The edge of a β-strand poses a particular chemical problem for a binder. Its backbone offers hydrogen bonds to any strand laid alongside, but its side chains set varied demands: here greasy residues sat close to polar amides and a negatively charged aspartate. The target was a DUF4402 domain-containing protein from Alphaproteobacteria, and the binder was a 64-residue miniprotein. All structures and outcomes described here were computed; nothing was made or measured in a laboratory, so every gain or loss in binding is a prediction.

Target sequence: MTIKFLTKLSAAAFAFALGISSASAQQVANTNGDANAEIVRALSVTQNVALDFSTIALPVGNTAGTVVLATDGTTSGTFTPTGTPVAGAFTIDGPAAAVATITLPATGVNLTSGANTMVLDTFTSSAPTVTLTGGTGTFTVGGTLNIGASQALGAYTGTYAVQVDIP

Starting binder sequence: MDFDPSQFPDGDYEVLAEVSSSEEAAAYLREHPELLRKRLRLVMWNAPNEPEPLGYRISARPRQ

Predicted starting complex, target first:
């Protein structure tokens, strides 16, 4: 490990001490090397928990409807999941006291199962900004799953983006 | 990588890297400490029901 300390004793002081030894008792000079260090904050955004609507059982010939998953993990809307839905959860590490801004998709994204689709839209965050008290902060994400009439069964997947601005 | 840039335009940020894991994103930021002096933007792609993000875009602009 290279430690950088910005203070240094000059070589000139050492040379001056050596000049004195030619006339009388020699004075021993000590020479110190430089030691330096710089500590910086590691920056990261990590998803700790995936946004998960769990299992939704639909009646044959269902009408169109929604499942709304709130940032606190509760659900509402036309259908009630039979599994355990979970809001997405994220951790930001960065400069202490920084105020990070969260931006979520303004339009829907498609989730697909083969040729079949559902729209995931109306993304919400637990807060529009996250203050990194002590260099860390968290937020959660919810959304609305739009289920079509007679929605085809299957495992639906897709992607959504999360933008974090750290000033 | 299935990033759709129309939803998240870069604006006045310069794209510095796109990486495919949280470990790569952390390594990039660790290897570029000069970015602590800039305004940073991280865009991550997530899939519902998937614990790992699919990727990150790392962008920056100068501080004023």
């Amino acid at each position: 490990m290279t430690i950088k300390f910005l203070t240094k004793l000059s070589a000139a002081a050492f040379a001056f001490a050596l000049g004195i030894s030619s006339a009388s008792a020699q004075q021993v000079a000590n020479t110190n090397g430089d030691a330096n260090a710089e500590i910086v904050r590691a920056l990261s955004v990590t998803q700790n928990v995936a946004l998960d609507f769990s299992t939704i059982a639909l009646p044959v010939g269902n009408t169109a409807g929604t499942v709304v998953l709130a940032t606190d993990g509760t659900t509402s809307g036309t259908f009630t999941p039979t599994g355990t839905p979970v809001a997405g959860a994220f951790t930001i590490d960065g400069p202490a006291a920084a105020v990070a801004t969260i931006t979520l998709p303004a339009t829907g994204v498609n989730l697909t199962s083969g040729a079949n689709t559902m729209v995931l839209d109306t993304f919400t965050s637990s807060a529009p900004t996250v203050t990194l008290t002590g260099g860390t902060g968290t937020f959660t994400v919810g959304g609305t799953l739009n289920i079509g009439a007679s929605q085809a069964l299957g495992a639906y997947t897709g992607t959504y983006a999360v933008q974090v601005d750290i000033p | 990588m299935d990033f759709d840039p129309s939803q998240f335009p870069d604006g006045d940020y310069e794209v510095l890297a796109e990486v495919s894991s949280s470990e790569e994103a952390a390594a990039y930021l660790r290897e570029h400490p000069e970015l602590l002096r800039k305004r940073l933007r991280l865009v991550m792609w997530n899939a519902p029901n998937e614990p790992e993000p699919l990727g990150y875009r790392i962008s920056a602009r100068p501080r004023q």

In the starting model, binder strand 2 lay along the target, with Leu40, Leu42, Met44 and Asn46 making backbone-to-backbone hydrogen bonds to target Ile166, Val164, Val162 and Tyr160. Binder Arg41 formed a salt bridge with target Asp165, and binder Phe8 packed among target Thr103, Leu104, Pro105, Ala161 and Gln163. This starting binder was the first parent sequence.

The first design combined F3L + R41H + A47M, and it was a poorer predicted binder than the parent sequence, which was kept. In strand 2, Arg41 had packed on target Gln163 and Asp165 and paired with the aspartate's charge. His41 still packed there but lost the salt bridge, although binder Arg39 gained one to Asp165. Residues 3 and 47 made only marginal contacts at best. A likely reason is that histidine, often neutral, answered the negative charge less well.

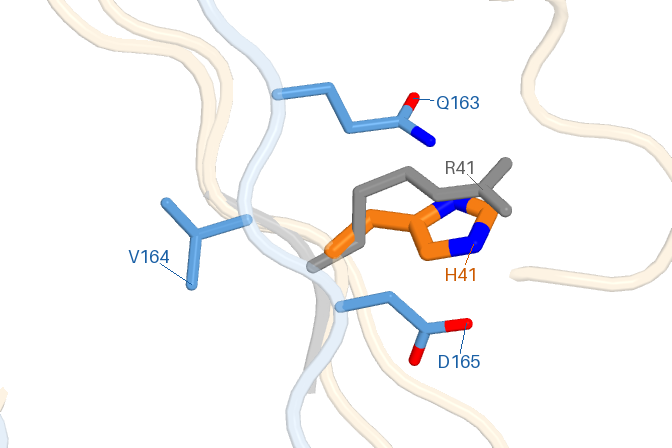
Close-up of R41H, with the old side chain gray, the new one orange, and target residues Gln163, Val164 and Asp165 blue. In every panel, a dashed line is a polar contact in that particular model; the text goes by what most predictions agree on, which may be fewer bonds.

L29V + N46L came next, and predicted affinity increased greatly, so both mutations were carried forward. Residue 29, in helix 1, packed on target Leu43 before and after. In strand 2, Asn46 had packed on target Gln47, Phe90 and Tyr160; Leu46 packed on Phe90, Tyr160 and Val162 and kept the backbone pairing with Tyr160. A nonpolar side chain probably suited these largely nonpolar neighbors better than an amide, though the two mutations were not separated.

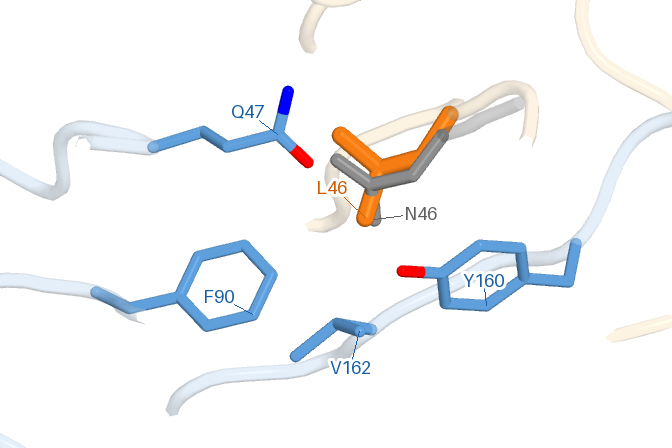
Close-up of N46L with target residues Gln47, Phe90, Tyr160 and Val162.

With Y13W + N49S + P51A, predicted affinity was essentially unchanged, and the parent sequence stayed. All three sites were in loops. Trp13 packed on target Asp165, which Tyr13 had only grazed. Ser49 kept its backbone pairing with target Leu51 but lost Asn49's packing on Asp52, while residue 51 kept its backbone hydrogen bond to Gln47. Binder Leu36 also lost its packing on target Leu43. Small gains and losses may have offset one another.

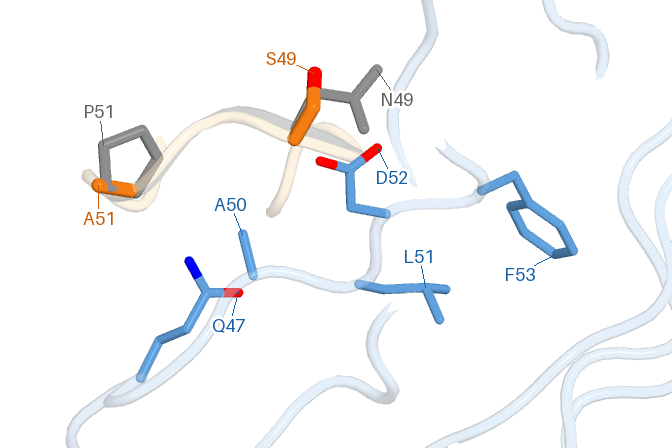
Close-up of N49S and P51A with target residues Gln47, Ala50, Leu51, Asp52 and Phe53.

The design M44Q + E50R was expected to bind about as well as the parent sequence, which was not replaced. Met44, in strand 2, had packed on target Val45, Gln47 and Phe90. Gln44 gave up that packing, but its side chain hydrogen-bonded to the backbone of Val45, and the strand pairing with Val162 remained. In the neighboring loop, residue 50 held its backbone hydrogen bond to target Gln47 throughout. The new hydrogen bond plausibly paid for the lost packing.

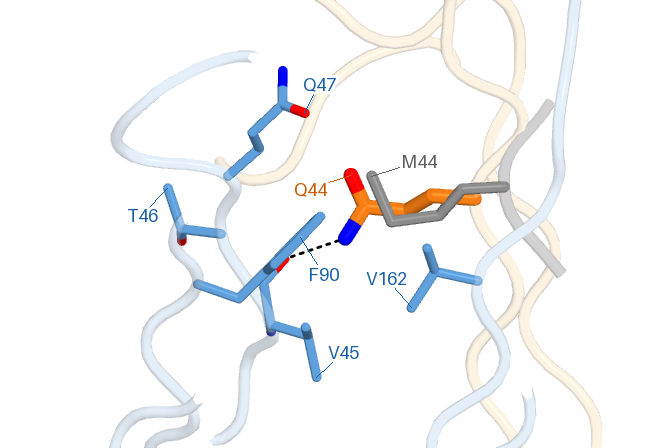
Close-up of M44Q with target residues Val45, Thr46, Gln47, Phe90 and Val162.

R30M + L36Y + L46Q was a far poorer predicted binder, and the parent sequence was retained. In helix 1, Met30 gained packing on target Ala42; in helix 2, Tyr36 still packed on Val40 and Leu43. The striking change was in strand 2, where Gln46 lost Leu46's packing on Phe90, Tyr160 and Val162 together with the backbone pairing to Tyr160. The polar amide was probably a poor match for that nonpolar surface.

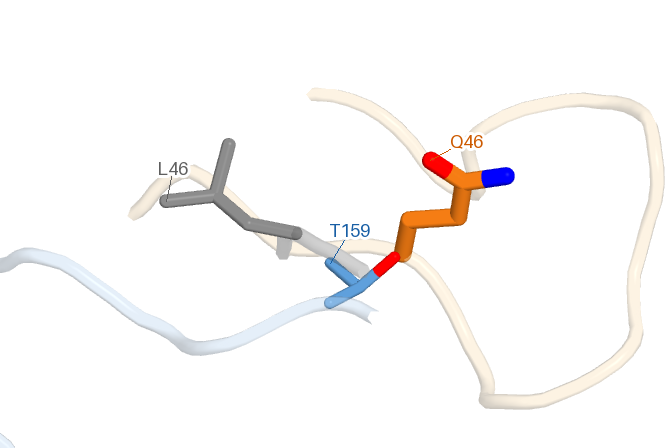
Close-up of L46Q, the old binder laid onto the new pose, with target residue Thr159.

For R30L + R41S, predicted affinity decreased sharply, leaving the parent sequence in place. Leu30 packed on target Ala42, where Arg30 had made no steady contact. Ser41 hydrogen-bonded to Gln163 and Asp165 but could not replace Arg41's salt bridge. Binder Val29 and Leu36 also lost their packing on target Leu43. Loss of the positive charge beside Asp165 probably contributed, though R30L was present too.

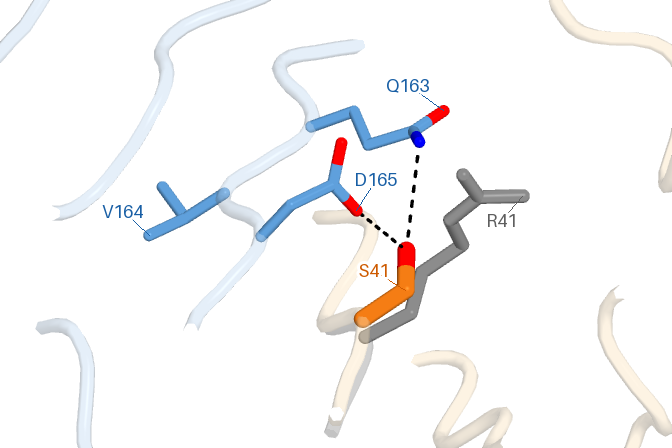
Close-up of R41S with target residues Gln163, Val164 and Asp165.

Q7L + R39I + L46V was expected to be a much weaker binder, and it was set aside. In its loop, residue 7 went from grazing target Thr159, Tyr160 and Ala161 to grazing Thr107. Residue 39, in strand 2, packed on Pro167 in either form. Val46 retained packing on Phe90 and Tyr160 and the backbone pairing, gained Gln47 and lost Val162. Valine's smaller side chain may have filled the site less well, but these contacts do not explain so large a drop.

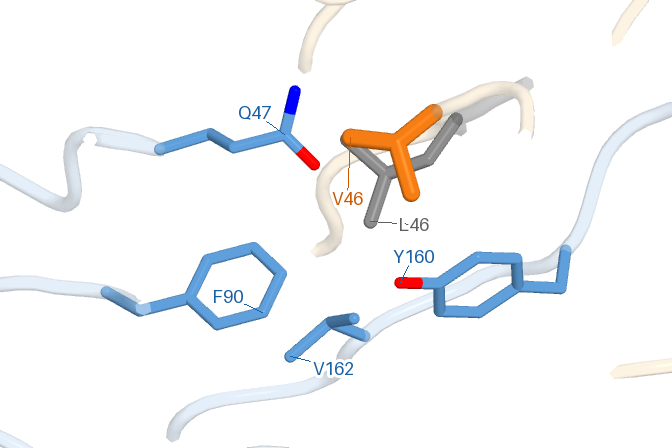
Close-up of L46V with target residues Gln47, Phe90, Tyr160 and Val162.

Two strand 2 mutations, R41A + L46E, gave a far poorer predicted binder, so the parent sequence stood. The model of this design was not dependable enough to read new contacts. What was at stake was clear: Arg41's salt bridge with target Asp165, and Leu46's packing on Phe90, Tyr160 and Val162. Alanine has no charge to offer the aspartate, and glutamate would bring a charge to a nonpolar patch; either could have hurt.

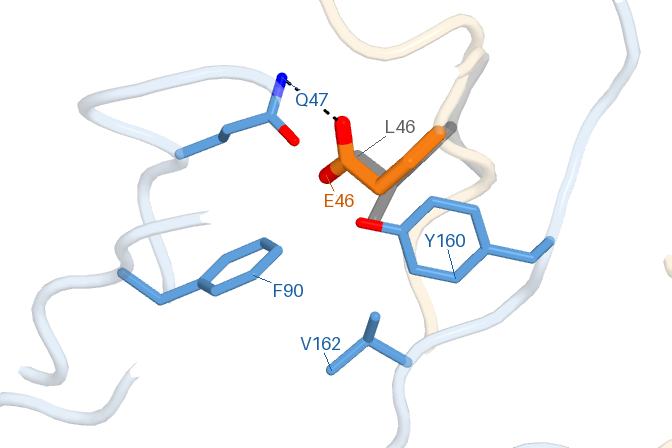
Close-up of L46E with target residues Gln47, Phe90, Tyr160 and Val162.

E23K + P33V + K38R was a poorer predicted binder, and none of its mutations was kept. Residues 23 and 33, in helices 1 and 2, made no steady target contact before or after. Residue 38, in a loop, merely skimmed target Ile166 and Pro167 as lysine or arginine. Binder Trp45 even gained packing on Thr159. The contacts therefore do not explain the loss.

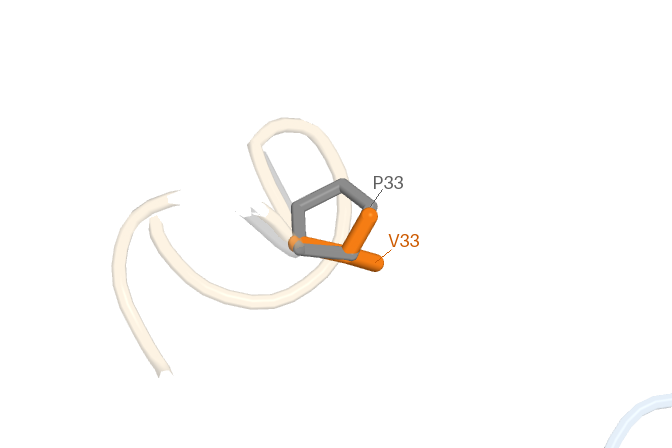
Close-up of P33V, the old binder laid onto the new pose, with no target residue near enough to be drawn.

In the design R41E + L42S, predicted affinity fell by a wide margin, and the parent sequence remained. These strand 2 neighbors had different jobs: Arg41 bridged to target Asp165, whereas Leu42 packed on Val45 and paired through its backbone with Val164. No reliable pose was available for the mutant. Glutamate would probably repel the aspartate, since both carry negative charge, but the share owed to L42S is unknown.

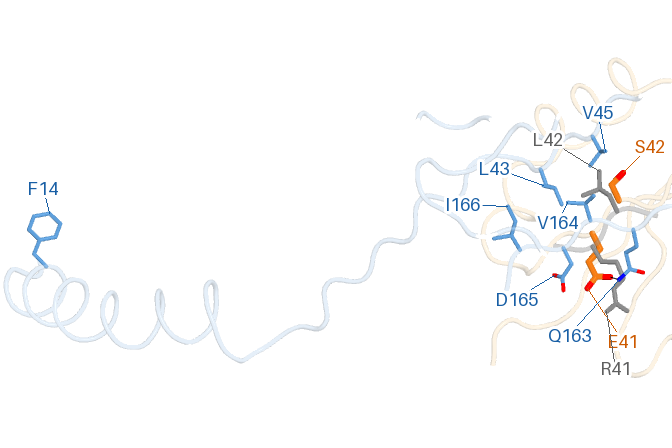
Close-up of R41E and L42S with target residues Phe14, Leu43, Val45, Gln163, Val164, Asp165 and Ile166.

F8Y + M44K + E52D was expected to be a far weaker binder, and the parent sequence was unchanged. Phe8, in a loop, had packed on target Thr103, Leu104, Pro105, Ala161 and Gln163; Met44 had packed on Val45, Gln47 and Phe90; Glu52 had only grazed Gln47. The mutant's pose was too uncertain to show what replaced these contacts. Lysine's charge was probably unwelcome near Val45 and Phe90, where uncharged glutamine had been tolerated.

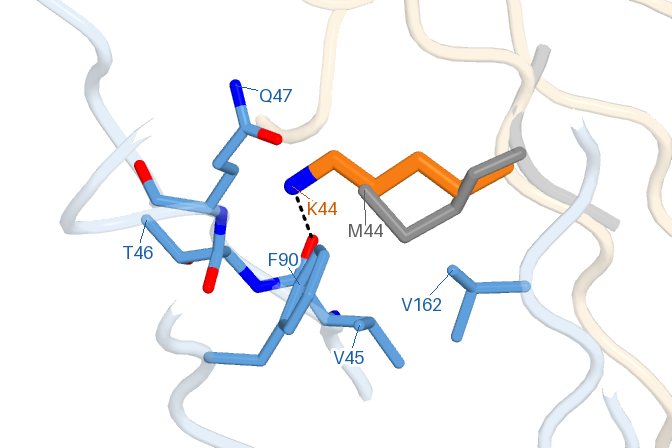
Close-up of M44K with target residues Val45, Thr46, Gln47, Phe90 and Val162.

V43R + M44L + S59D made a poorer predicted binder, and it was not adopted. In strand 2, Arg43 exchanged Val43's packing on target Gln163 for a hydrogen bond, while Leu44 kept Val45, Phe90 and the backbone pairing but lost Gln47. Residue 59, in strand 3, made no steady contact in either form. Binder Arg41 lost its salt bridge with Asp165, a plausible part of the cost.

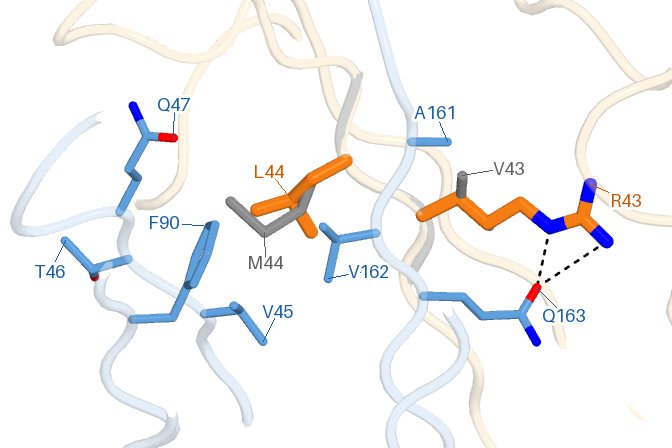
Close-up of V43R and M44L with target residues Val45, Thr46, Gln47, Phe90, Ala161, Val162 and Gln163.

With P33V + R63N, predicted affinity decreased, and the parent sequence was kept. Residue 33 again made no steady target contact. Near the binder's end, Arg63 had hydrogen-bonded through its side chain to the backbone of target Pro167; the shorter Asn63 made no steady contact. Binder Leu36 also lost its packing on Leu43. The missing Arg63 hydrogen bond may have mattered, but P33V had also been present in an earlier poorer design.

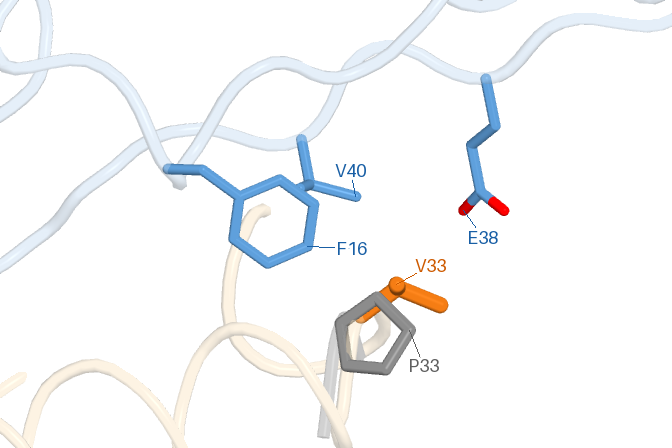
Close-up of P33V with target residues Phe16, Glu38 and Val40.

E18F + M44Q + E50R was a better predicted binder and became the new parent sequence. Gln44 again traded packing for a side-chain hydrogen bond to the backbone of target Val45, and Arg50 kept its backbone hydrogen bond to Gln47. Because M44Q + E50R alone had left the prediction about level, the comparison pointed to E18F as the source of the gain in this setting. Yet residue 18, in strand 1, touched the target steadily neither as glutamate nor as phenylalanine, so the contacts do not reveal how it helped.

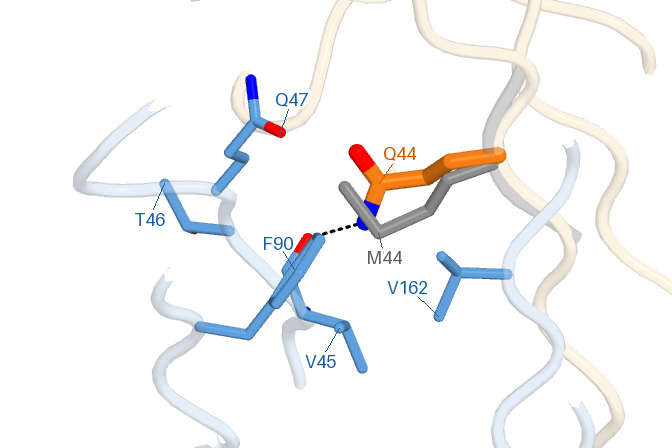
Close-up of M44Q with target residues Val45, Thr46, Gln47, Phe90 and Val162.

V29Q + R50K was expected to be a much weaker binder than this new parent sequence, which was retained. In helix 1, Gln29 kept packing on target Leu43, added Ala42 and hydrogen-bonded to Leu43's backbone. Lys50 preserved the backbone hydrogen bond to Gln47. Binder Ser22 lost its packing on Thr46, but that alone hardly explains a large loss. The added contacts were no guarantee of stronger predicted binding.

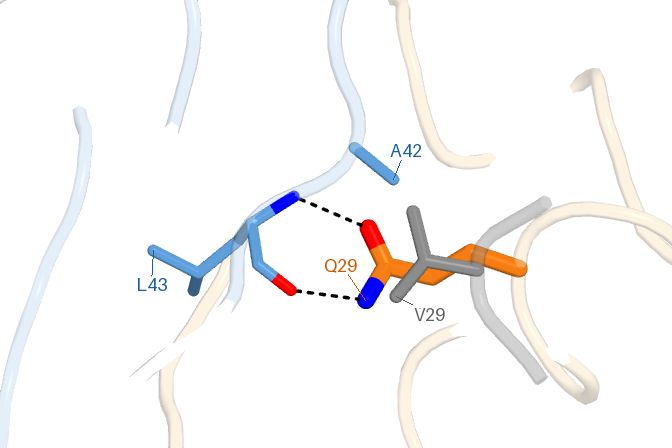
Close-up of V29Q with target residues Ala42 and Leu43.

For L40N + R41A + N49Y, predicted affinity dropped greatly, and the parent sequence stayed. Leu40 had packed on target Leu43 and paired with Ile166, Arg41 had bridged to Asp165, and Asn49, in a loop, had paired with Leu51 and packed on Asp52. The new pose could not be trusted in detail. Losing Arg41's charge and Leu40's nonpolar surface probably both counted, but their shares cannot be separated.

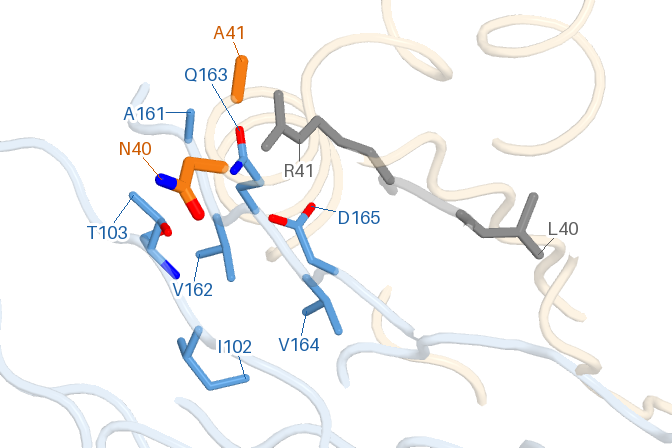
Close-up of L40N and R41A, the variant laid onto the earlier design's pose, with target residues Ile102, Thr103, Ala161, Val162, Gln163, Val164 and Asp165.

W45M + P48A was a far poorer predicted binder, and neither mutation was carried forward. Trp45, in strand 2, had packed on target Thr159 and Ala161, and Pro48, in the following loop, on Tyr160. The mutant's contacts could not be read with confidence. Both replacements removed bulk from the interface, with methionine also lacking tryptophan's broad aromatic surface, which may account for the loss.

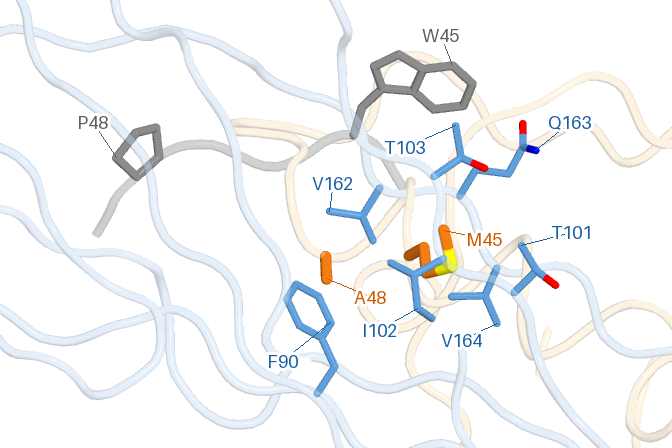
Close-up of W45M and P48A, the variant laid onto the earlier design's pose, with target residues Phe90, Thr101, Ile102, Thr103, Val162, Gln163 and Val164.

With F3V + L46P, predicted affinity again fell far below that of the parent sequence, which was kept. Phe3, in a loop, had packed on target Thr159; Val3 made no steady contact. Pro46 still packed on Gln47 and Phe90 but lost Tyr160, Val162 and the backbone pairing. Binder Trp45, Pro48 and Asn49 lost contacts as well. Proline generally disrupts strand pairing, a probable contributor here.

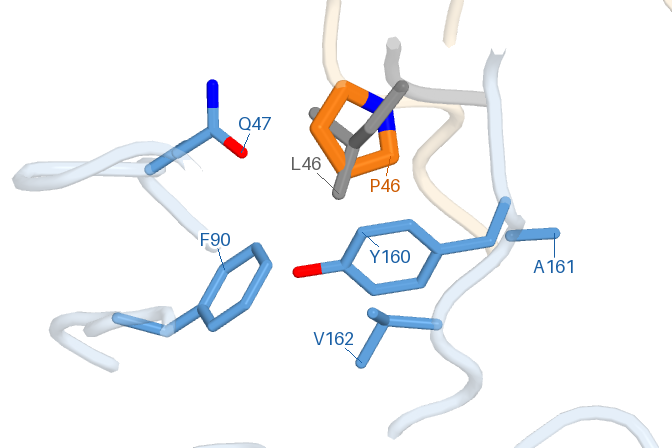
Close-up of L46P with target residues Gln47, Phe90, Tyr160, Ala161 and Val162.

The best design overall therefore carried E18F + L29V + M44Q + N46L + E50R, and it was a far better predicted binder than the starting sequence.

Final binder sequence: MDFDPSQFPDGDYEVLAFVSSSEEAAAYVREHPELLRKRLRLVQWLAPNRPEPLGYRISARPRQ

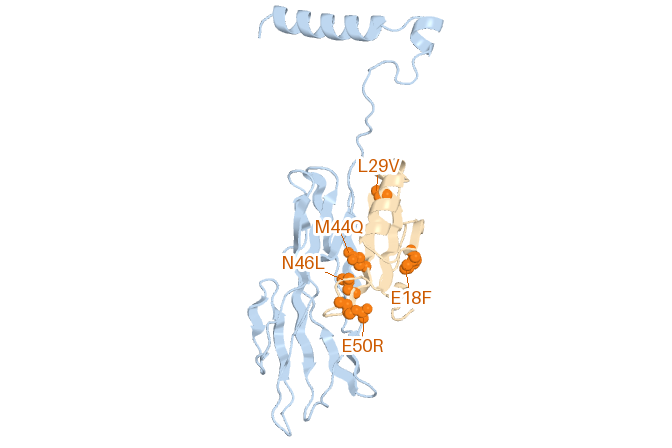
The whole final complex, with the target pale blue, the binder pale orange, and the side chains that differ from the start shown as orange spheres.

For this target, the predictions favored a binder strand that kept its backbone pairing with Tyr160, Val162, Val164 and Ile166 while meeting each local demand. Position 46 called for leucine against Phe90, Tyr160 and Val162; designs with glutamine, valine, glutamate or proline there all fared much worse, though always with other mutations present. Position 41 favored arginine opposite Asp165, and designs carrying histidine, serine, alanine or glutamate were all poorer, again in combinations. Position 44 accepted uncharged glutamine, which reached Val45's backbone, while the design with lysine did badly.

Around this core, the predictions supported keeping Leu40 and Leu42 as nonpolar strand residues, the bulk of Trp45 and Pro48, Phe8 in its pocket, and Arg63 near Pro167, although none of these was tested alone. Valine was favored over glutamine at position 29, with similar doubt. Phenylalanine at position 18 appeared helpful without touching the target, a reminder that contacts do not tell the whole story. The changes best avoided were charged or polar side chains against the Phe90 patch, loss of positive charge beside Asp165, and proline within the pairing strand.